# Fitting a minibinder to the strands and helices of a Vibrio VOC family protein

The site on this target, a VOC family protein from Vibrio (possibly a single domain of it), posed a mixed chemical problem. Its phenylalanines, leucines and isoleucines offered greasy surface to shield from water, while the backbone beside them had polar groups that need hydrogen-bond partners when buried.

Target sequence: MHQHEKLNYVEFGTPNIGATKAFFEHVFGWQFVDYGPDYAAFSGQGLDGGFYSAEQVSQTSNGAALLVFYSSDIHATLEKVAKFGGQIIPPLFF

Starting 65-residue minibinder: GVEFDEKTYEVSFSEPVTKDNIKEVLKELDELKKKYKKIKIHVDFPYDEDLDGGEIYIIQDKENQ

This is the structural model for those sequences.
């Protein structure tokens, strides 16, 4: 539900929308609506948003906001992360 | 190994965590969960077969369920 003057929507860049969609679908159960080949929208995940095609992925080293997900069962979440191609890594370099 | 920063609640690993070592990692993580209310884990999601993935964090916080 949209609320007056609340954060309503976020957008993030990725160089590979297909791979990004697959990860969030498998790990977090997200569903996407495609708007052409260069944009995929999601909703109902605490906030609505979308991934757009970009040469660089949005990340803190280029000044983008950080996505933080809550898990009540971090074992199960991390097993899915590893299974579906994610990596659990040390803090950023540079 | 697994390291923990008590000021940021961030968990760090000396090696990449994959399906080959995830069981050992999860056992170490259980000890941190017993001791601390909150932990944060940095995860890359895959977008490129040759490069690092995109950045997210996953948190577990006993007071925030």
């Amino acid at each position: 539900m949209h609320q007056h003057e609340k954060l309503n929507y976020v957008e993030f860049g990725t160089p590979n929308i297909g791979a990004t969609k697959a990860f969030f679908e498998h790990v977090f159960g997200w569903q996407f609506v495609d708007y052409g080949p260069d944009y995929a929208a999601f909703s109902g995940q605490g906030l609505d948003g979308g991934f757009y095609s970009a040469e660089q992925v949005s990340q803190t080293s280029n000044g983008a906001a950080l996505l933080v997900f809550y898990s009540s069962d971090i074992h199960a979440t991390l097993e899915k992360v590893a299974k579906f191609g994610g990596q659990i890594i040390p803090p950023l370099f540079f | 190994g697994v390291e923990f920063d008590e000021k940021t609640y961030e968990v760090s690993f000396s090696e990449p965590v994959t399906k080959d070592n995830i069981k050992e990692v999860l056992k170490e993580l259980d000890e941190l969960k017993k001791k601390y209310k909150k932990i944060k884990i940095h995860v890359d999601f895959p977008y490129d077969e040759d490069l690092d993935g995109g950045e997210i964090y996953i948190i577990q916080d006993k007071e925030n369920q």

All structures here were predicted, and every change in binding was a computational model's judgement of those structures, not a measurement.

Initially, the binder's third strand paired with the backbone of target Gln87 and Ile89, and its fourth strand with target Leu67, Phe69 and Ser71. Its helix lay against the target helix bearing Ile74, His75 and Leu78. In each round, a script made mutations in the template, the best design so far.

## The paired strands

Round 1 changed aspartate 44 to serine, and the predicted effect was positive. Both residues, in the third strand, paired with the backbone of target Gln87 and touched Ile89, but serine added a side-chain hydrogen bond to that backbone. A small, neutral hydroxyl probably suited this spot better than a carboxylate, which is costly to strip of water. This design became the template.

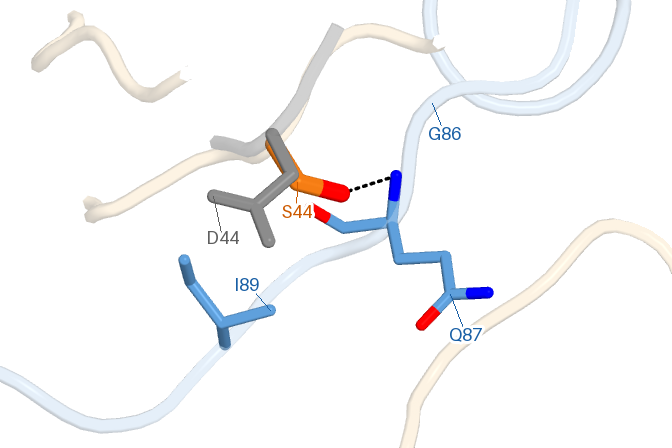
Aspartate 44 to serine beside target Gly86, Gln87 and Ile89, with the old side chain gray, the new one orange and target residues blue. These views use one predicted model apiece and draw its polar contacts as dashes; the discussion ignores those that don't recur across predictions.

Round 2 combined lysine 33 to histidine, phenylalanine 45 to methionine and aspartate 61 to serine, with a strongly negative predicted effect. Binder Met45 still reached target Phe23 and Phe24, though a flexible chain may have filled this aromatic patch less well than a ring. Binder His33 lost lysine's faint contact with the target helix, and Ser61 lost a backbone hydrogen bond to target Tyr70. No single mutation could be blamed, and none was kept.

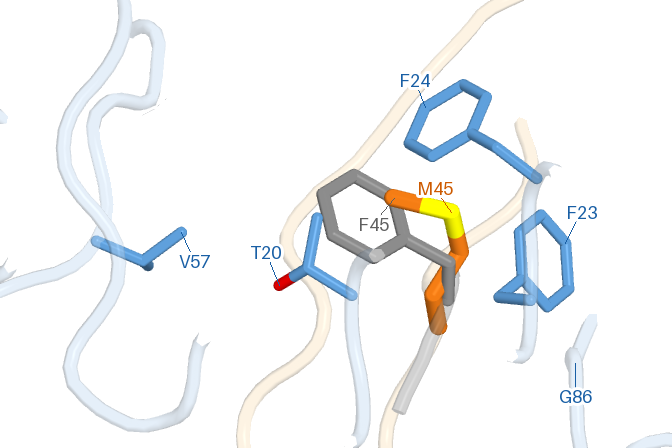
Phenylalanine 45 to methionine among target Thr20, Phe23, Phe24 and Val57.

In round 3, isoleucine 59 to valine was predicted to be about neutral. The shorter fourth-strand side chain lost contact with target Val68, while backbone pairing with target Phe69 and Ser71 survived. The extra methyl group apparently contributed little, and the template stood.

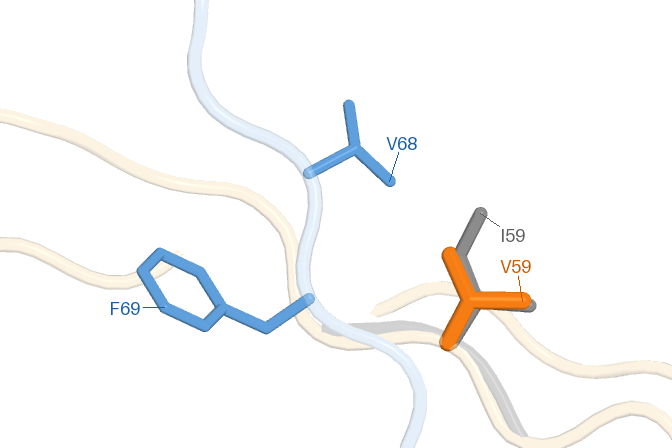
Isoleucine 59 to valine near target Val68 and Phe69.

Round 4 brought proline 16 to isoleucine, tyrosine 57 to glutamate and glutamine 60 to tyrosine. Their predicted effect was positive. Binder Glu57 kept the strand pairing and contacts with target Leu66 and Val68, but lost Leu92. Binder Tyr60 rested against target Ile74 without glutamine's hydrogen bond, and binder Ile16, in a loop, had no steady partner.

The binder also shifted, bringing that loop to target Val81, Ala82 and Lys83 and taking its second strand off target Ile88 and Pro91. The benefit may have come from this reseating, and all three mutations were carried forward.

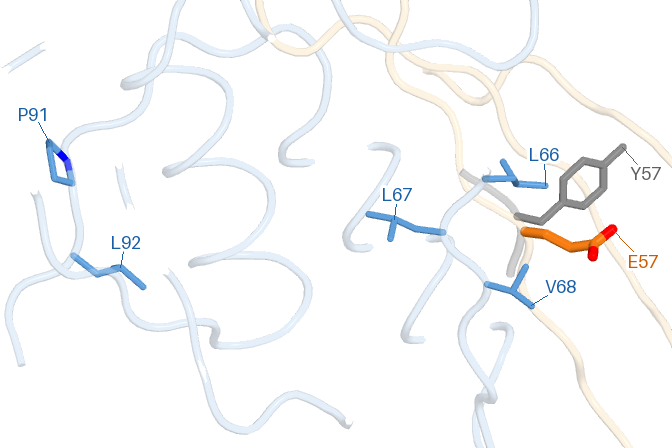
Tyrosine 57 to glutamate beside target Leu66, Val68 and Leu92.

Histidine 42 to lysine, in round 5, had a negative predicted effect. On the third strand, histidine had touched only target Leu66; lysine added contact and backbone pairing with target Ile89. The binder shifted back toward target Ile88, giving up loop contacts with Val81, Ala82 and Lys83. This exchange did not clearly explain the result, and the mutation was dropped.

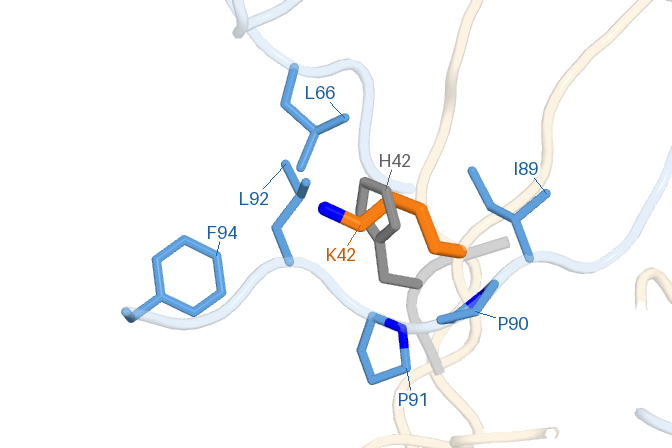
Histidine 42 to lysine near target Leu66, Ile89 and Pro91.

## The helix face and neighbouring loops

Round 6 tried isoleucine 22 to methionine, proline 46 to threonine and glutamate 49 to asparagine, and the prediction was sharply negative. In the binder's helix, Ile22 had touched target Leu78, Glu79 and Ala82, whereas methionine reached only Glu79. In the binder's loop, Thr46 lost the backbone bond to target Gly86, and Asn49 found no lasting contact. Lost hydrophobic cover or a looser loop could have been responsible, though the whole binder also moved. The template was unchanged.

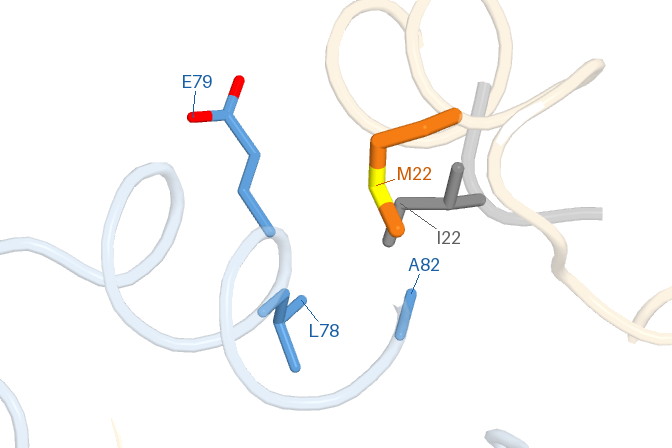
Isoleucine 22 to methionine facing target Leu78, Glu79 and Ala82.

For round 7, leucine 26 to valine, tyrosine 60 to leucine and aspartate 61 to methionine gave a large negative predicted effect. Binder Leu26 had spanned target His75, Leu78 and Glu79, but valine retained only His75. On the fourth strand, Leu60 added target Ser72 and Met61 engaged target Tyr70, as the binder shifted. These gains may have failed to offset poorer packing between the helices, and the set was discarded.

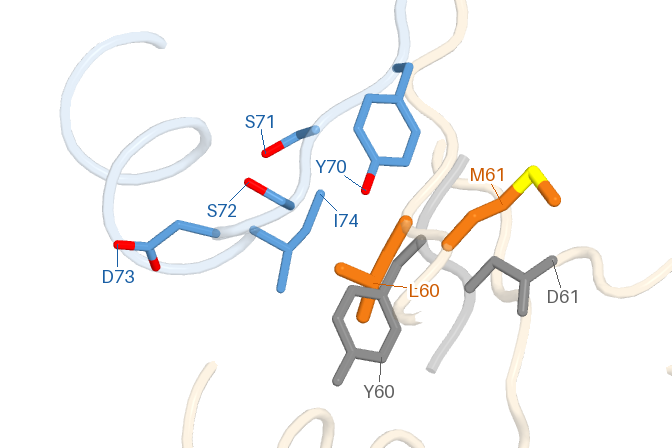
Tyrosine 60 to leucine and aspartate 61 to methionine near target Tyr70, Ser72 and Ile74.

Round 8 changed only proline 46 to histidine; the predicted effect was negative. Histidine kept the backbone bond to target Gly86 and added one to Gly85. However, binder Tyr47 lost target Phe24 and Val57, and binder Asp48 lost target Ala19. Proline's rigid ring probably helped position its loop neighbours, and it stayed in the template.

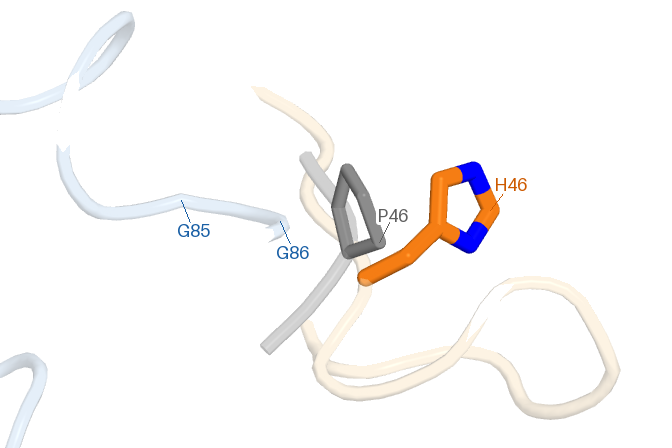
Proline 46 to histidine beside target Gly85 and Gly86.

## Along the target strand

Round 9 joined valine 25 to alanine with histidine 42 to lysine and isoleucine 59 to valine, and the predicted effect came out positive. In the binder's helix, Ala25 gave up a glancing contact with target Leu78. Binder Lys42 kept target Leu66, paired with Ile89 and reached Pro91, while binder Val59 traded target Val68 for Tyr70. The binder shifted, returning its Phe13 and Val17 to target Ile88.

All three entered the template. Lys42 alone had been unfavourable and Val59 alone neutral, so context mattered. Perhaps the smaller alanine let the binder settle more comfortably, but it was never tested by itself.

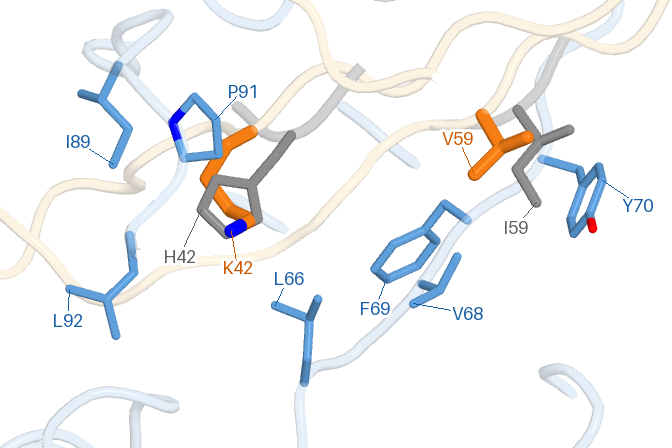
Isoleucine 59 to valine and histidine 42 to lysine with target Leu66, Val68, Tyr70, Ile89 and Pro91.

In round 10, aspartate 30 to serine, glutamate 57 to methionine and asparagine 64 to isoleucine left predicted binding essentially unchanged. Binder Ser30 preserved the helix's hydrogen bond to target His75, binder Met57 added target Val68, and Ile64 in the binder's tail engaged target Tyr70. The added contacts brought no evident net advantage, so the template remained.

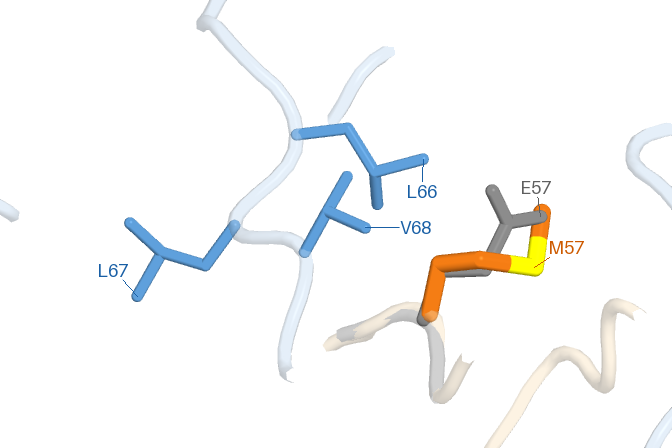
Glutamate 57 to methionine alongside target Leu66, Leu67 and Val68.

## The target's flanking loops

Round 11 introduced leucine 26 to threonine, lysine 33 to alanine and tyrosine 47 to tryptophan. The predicted effect was strongly negative. Binder Thr26 made a backbone hydrogen bond to target His75 but no longer covered Leu78 or Glu79, and binder Ala33 lost target Ile74. Binder Trp47 stayed against target Pro15 and Val57, without the backbone bond to Asn16. The set was rejected; as in round 7, shortening binder Leu26 was a plausible but unisolated cause.

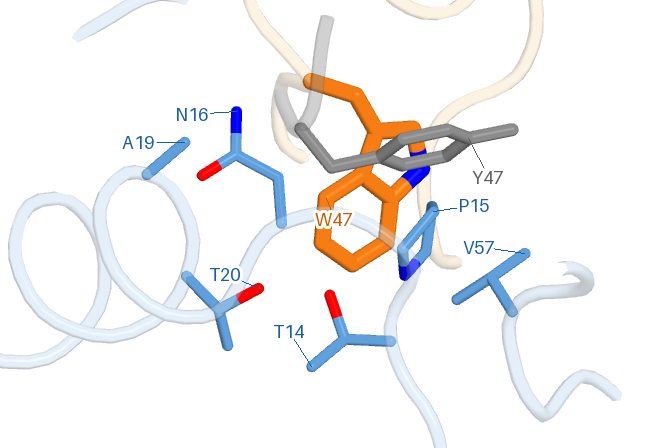
Tyrosine 47 to tryptophan near target Pro15, Asn16 and Val57.

Phenylalanine 13 to tyrosine, alone in round 12, produced a large negative predicted effect. This second-strand phenylalanine had lain against target Ile88, whereas tyrosine merely grazed target Pro90. The residues differ only by a hydroxyl, which probably lacked either room or a hydrogen-bond partner in that nonpolar spot. Phenylalanine was retained.

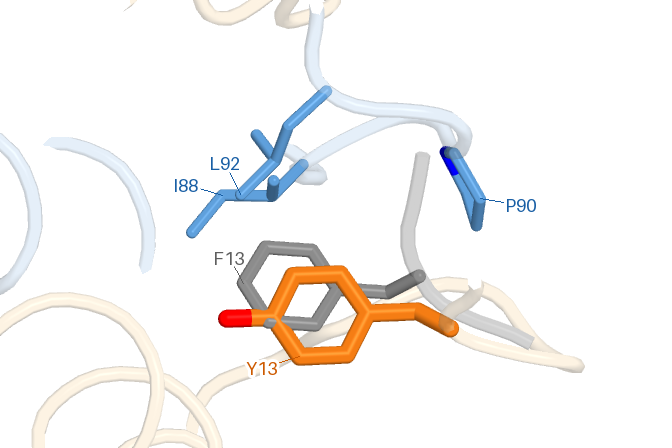
Phenylalanine 13 to tyrosine near target Ile88, Pro90 and Leu92.

## The binder's sheet and the interface rim

Round 13 made glutamate 3 to arginine, phenylalanine 4 to methionine and glutamate 57 to methionine, with a heavily negative predicted result. Neither first-strand position had steady target contact before or after, and binder Met57 again added target Val68. Binder Lys42 lost target Leu66, but the contacts explained little. Since Met57 had been tolerated in round 10, the first-strand mutations may have disturbed the binder's own fold. None was adopted.

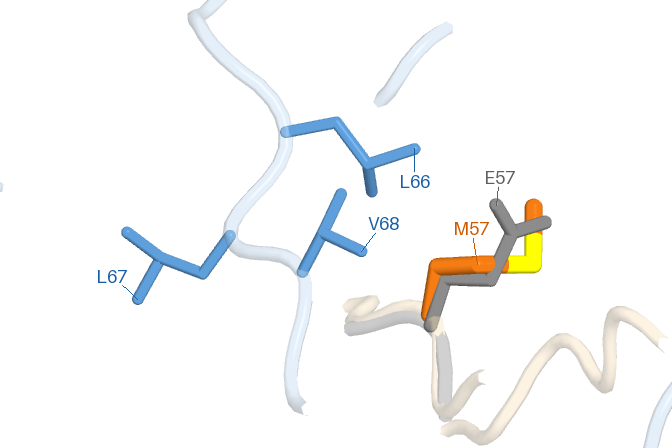
Glutamate 57 to methionine next to target Leu66, Leu67 and Val68.

With glutamate 10 to phenylalanine, lysine 33 to asparagine and isoleucine 58 to methionine, round 14 was also strongly negative in the prediction. Binder Phe10 touched target Phe93 instead of Pro91. Binder Met58 kept target Thr77 and reached Phe28 and Phe69, but both it and binder Asn33 lost target Ile74. Binder Ile41 also lost target Leu78, suggesting a poorer fit against the target helix. The template stood.

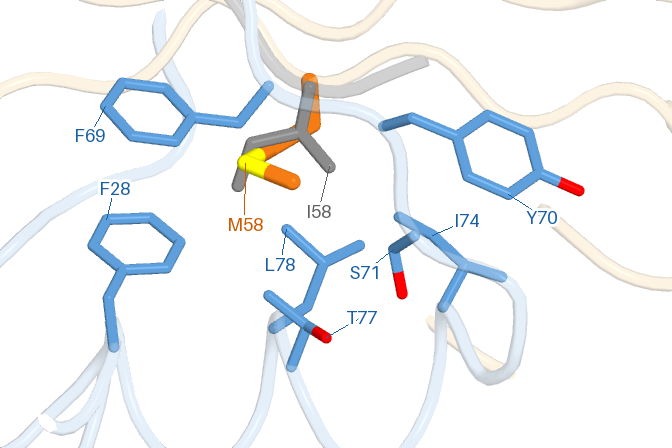
Isoleucine 58 to methionine among target Phe28, Phe69, Ile74 and Thr77.

Round 15 tested lysine 33 to valine, whose predicted effect was roughly neutral. Lysine had leaned on target Ile74 from the binder's helix, while valine only brushed it. Valine was not kept, but its tolerance suggested that the large losses in rounds 2, 11 and 14 owed more to the accompanying mutations than to removing this lysine.

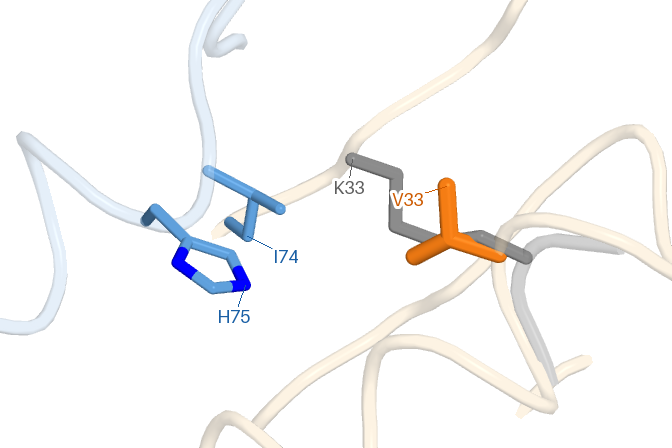
Lysine 33 to valine beside target Ile74 and His75.

In round 16, glutamate 3 to leucine, serine 12 to aspartate and glycine 54 to alanine together had a negative predicted effect. Binder Leu3 made no steady contact, while faint contacts became firmer for binder Asp12 with target Pro91 and for binder Ala54 with target Val57 and Gln59. These gains did not explain the decline. Charge near a nonpolar ring, or the loss of glycine's backbone freedom, may have carried a cost. The mutations were set aside.

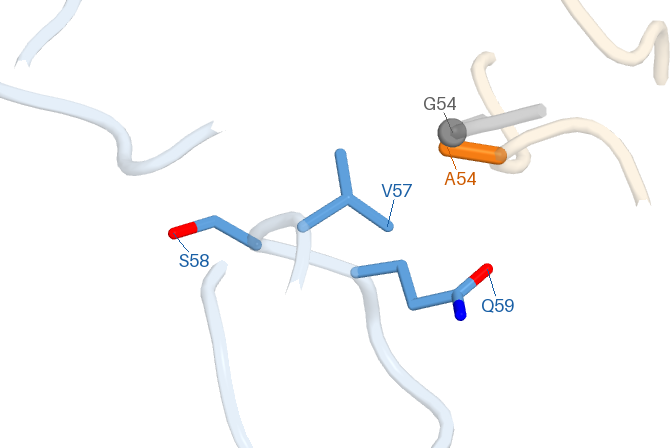
Glycine 54 to alanine near target Val57, Ser58 and Gln59.

Round 17 combined isoleucine 22 to leucine, glycine 54 to lysine and valine 59 to lysine, and the predicted effect was steeply negative. Binder Leu22 kept target Leu78 but exchanged Ala82 for Glu79. Binder Lys54 reached target Val57, Leu67 and the Ser58 backbone, while binder Lys59 kept its strand pairing and lay over target Val68 and Tyr70. Bulky, charged side chains may have suited these largely nonpolar surfaces poorly, and the template was kept.

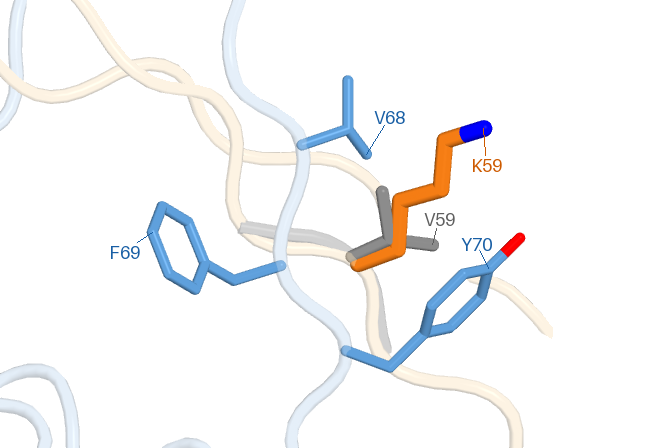
Valine 59 to lysine alongside target Val68, Phe69 and Tyr70.

## The whole interface

The best design came from round 9, with predicted binding far better than at the start. It carried Ile16, Ala25, Lys42, Ser44, Glu57, Val59 and Tyr60, and its interface was modelled with confidence.

Final sequence: GVEFDEKTYEVSFSEIVTKDNIKEALKELDELKKKYKKIKIKVSFPYDEDLDGGEIEIVYDKENQ

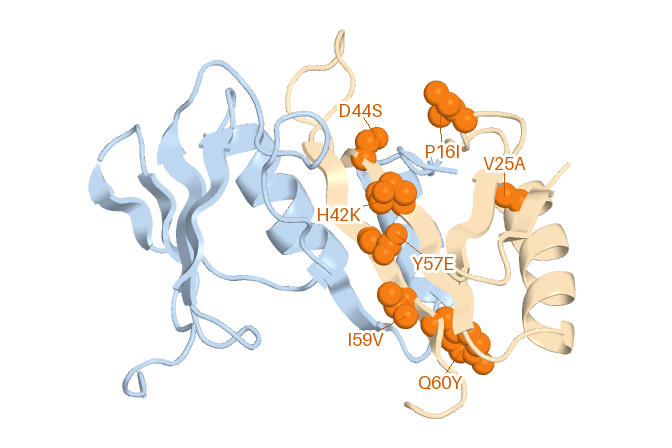
The final complex, with the target pale blue, the binder pale orange and side chains that differ from the start as orange spheres.

The predictions favored a binder that paired with the target's backbone on both sides of a hydrophobic core. Binder positions 17, 42 and 44 bonded to target Gln87 through Ile89, and binder positions 57 and 59 to target Leu67, Phe69 and Ser71. Several of these tolerated different side chains, but a small hydrogen-bond donor at 44 was the only gain shown by a lone mutation. Lysine at 42 was favored only in combination.

Within the core, the favored designs kept binder Phe13 against target Ile88, and binder Phe45 and Ile56 against the target's phenylalanine cluster. Branched hydrophobic residues at binder positions 22, 26 and 58 covered the target helix, with a hydrogen-bonding residue at 30 for target His75. Binder Pro46 appeared to hold its neighbour Tyr47 in place.

The clearest things to avoid were a hydroxyl on binder Phe13 and histidine in place of binder Pro46. Less certainly, because they came in groups, the predictions disfavored shortening binder Leu26, placing methionine at 22, 45 or 58, and enlarging Gly54. Extra contacts at the rim did not by themselves improve predicted binding.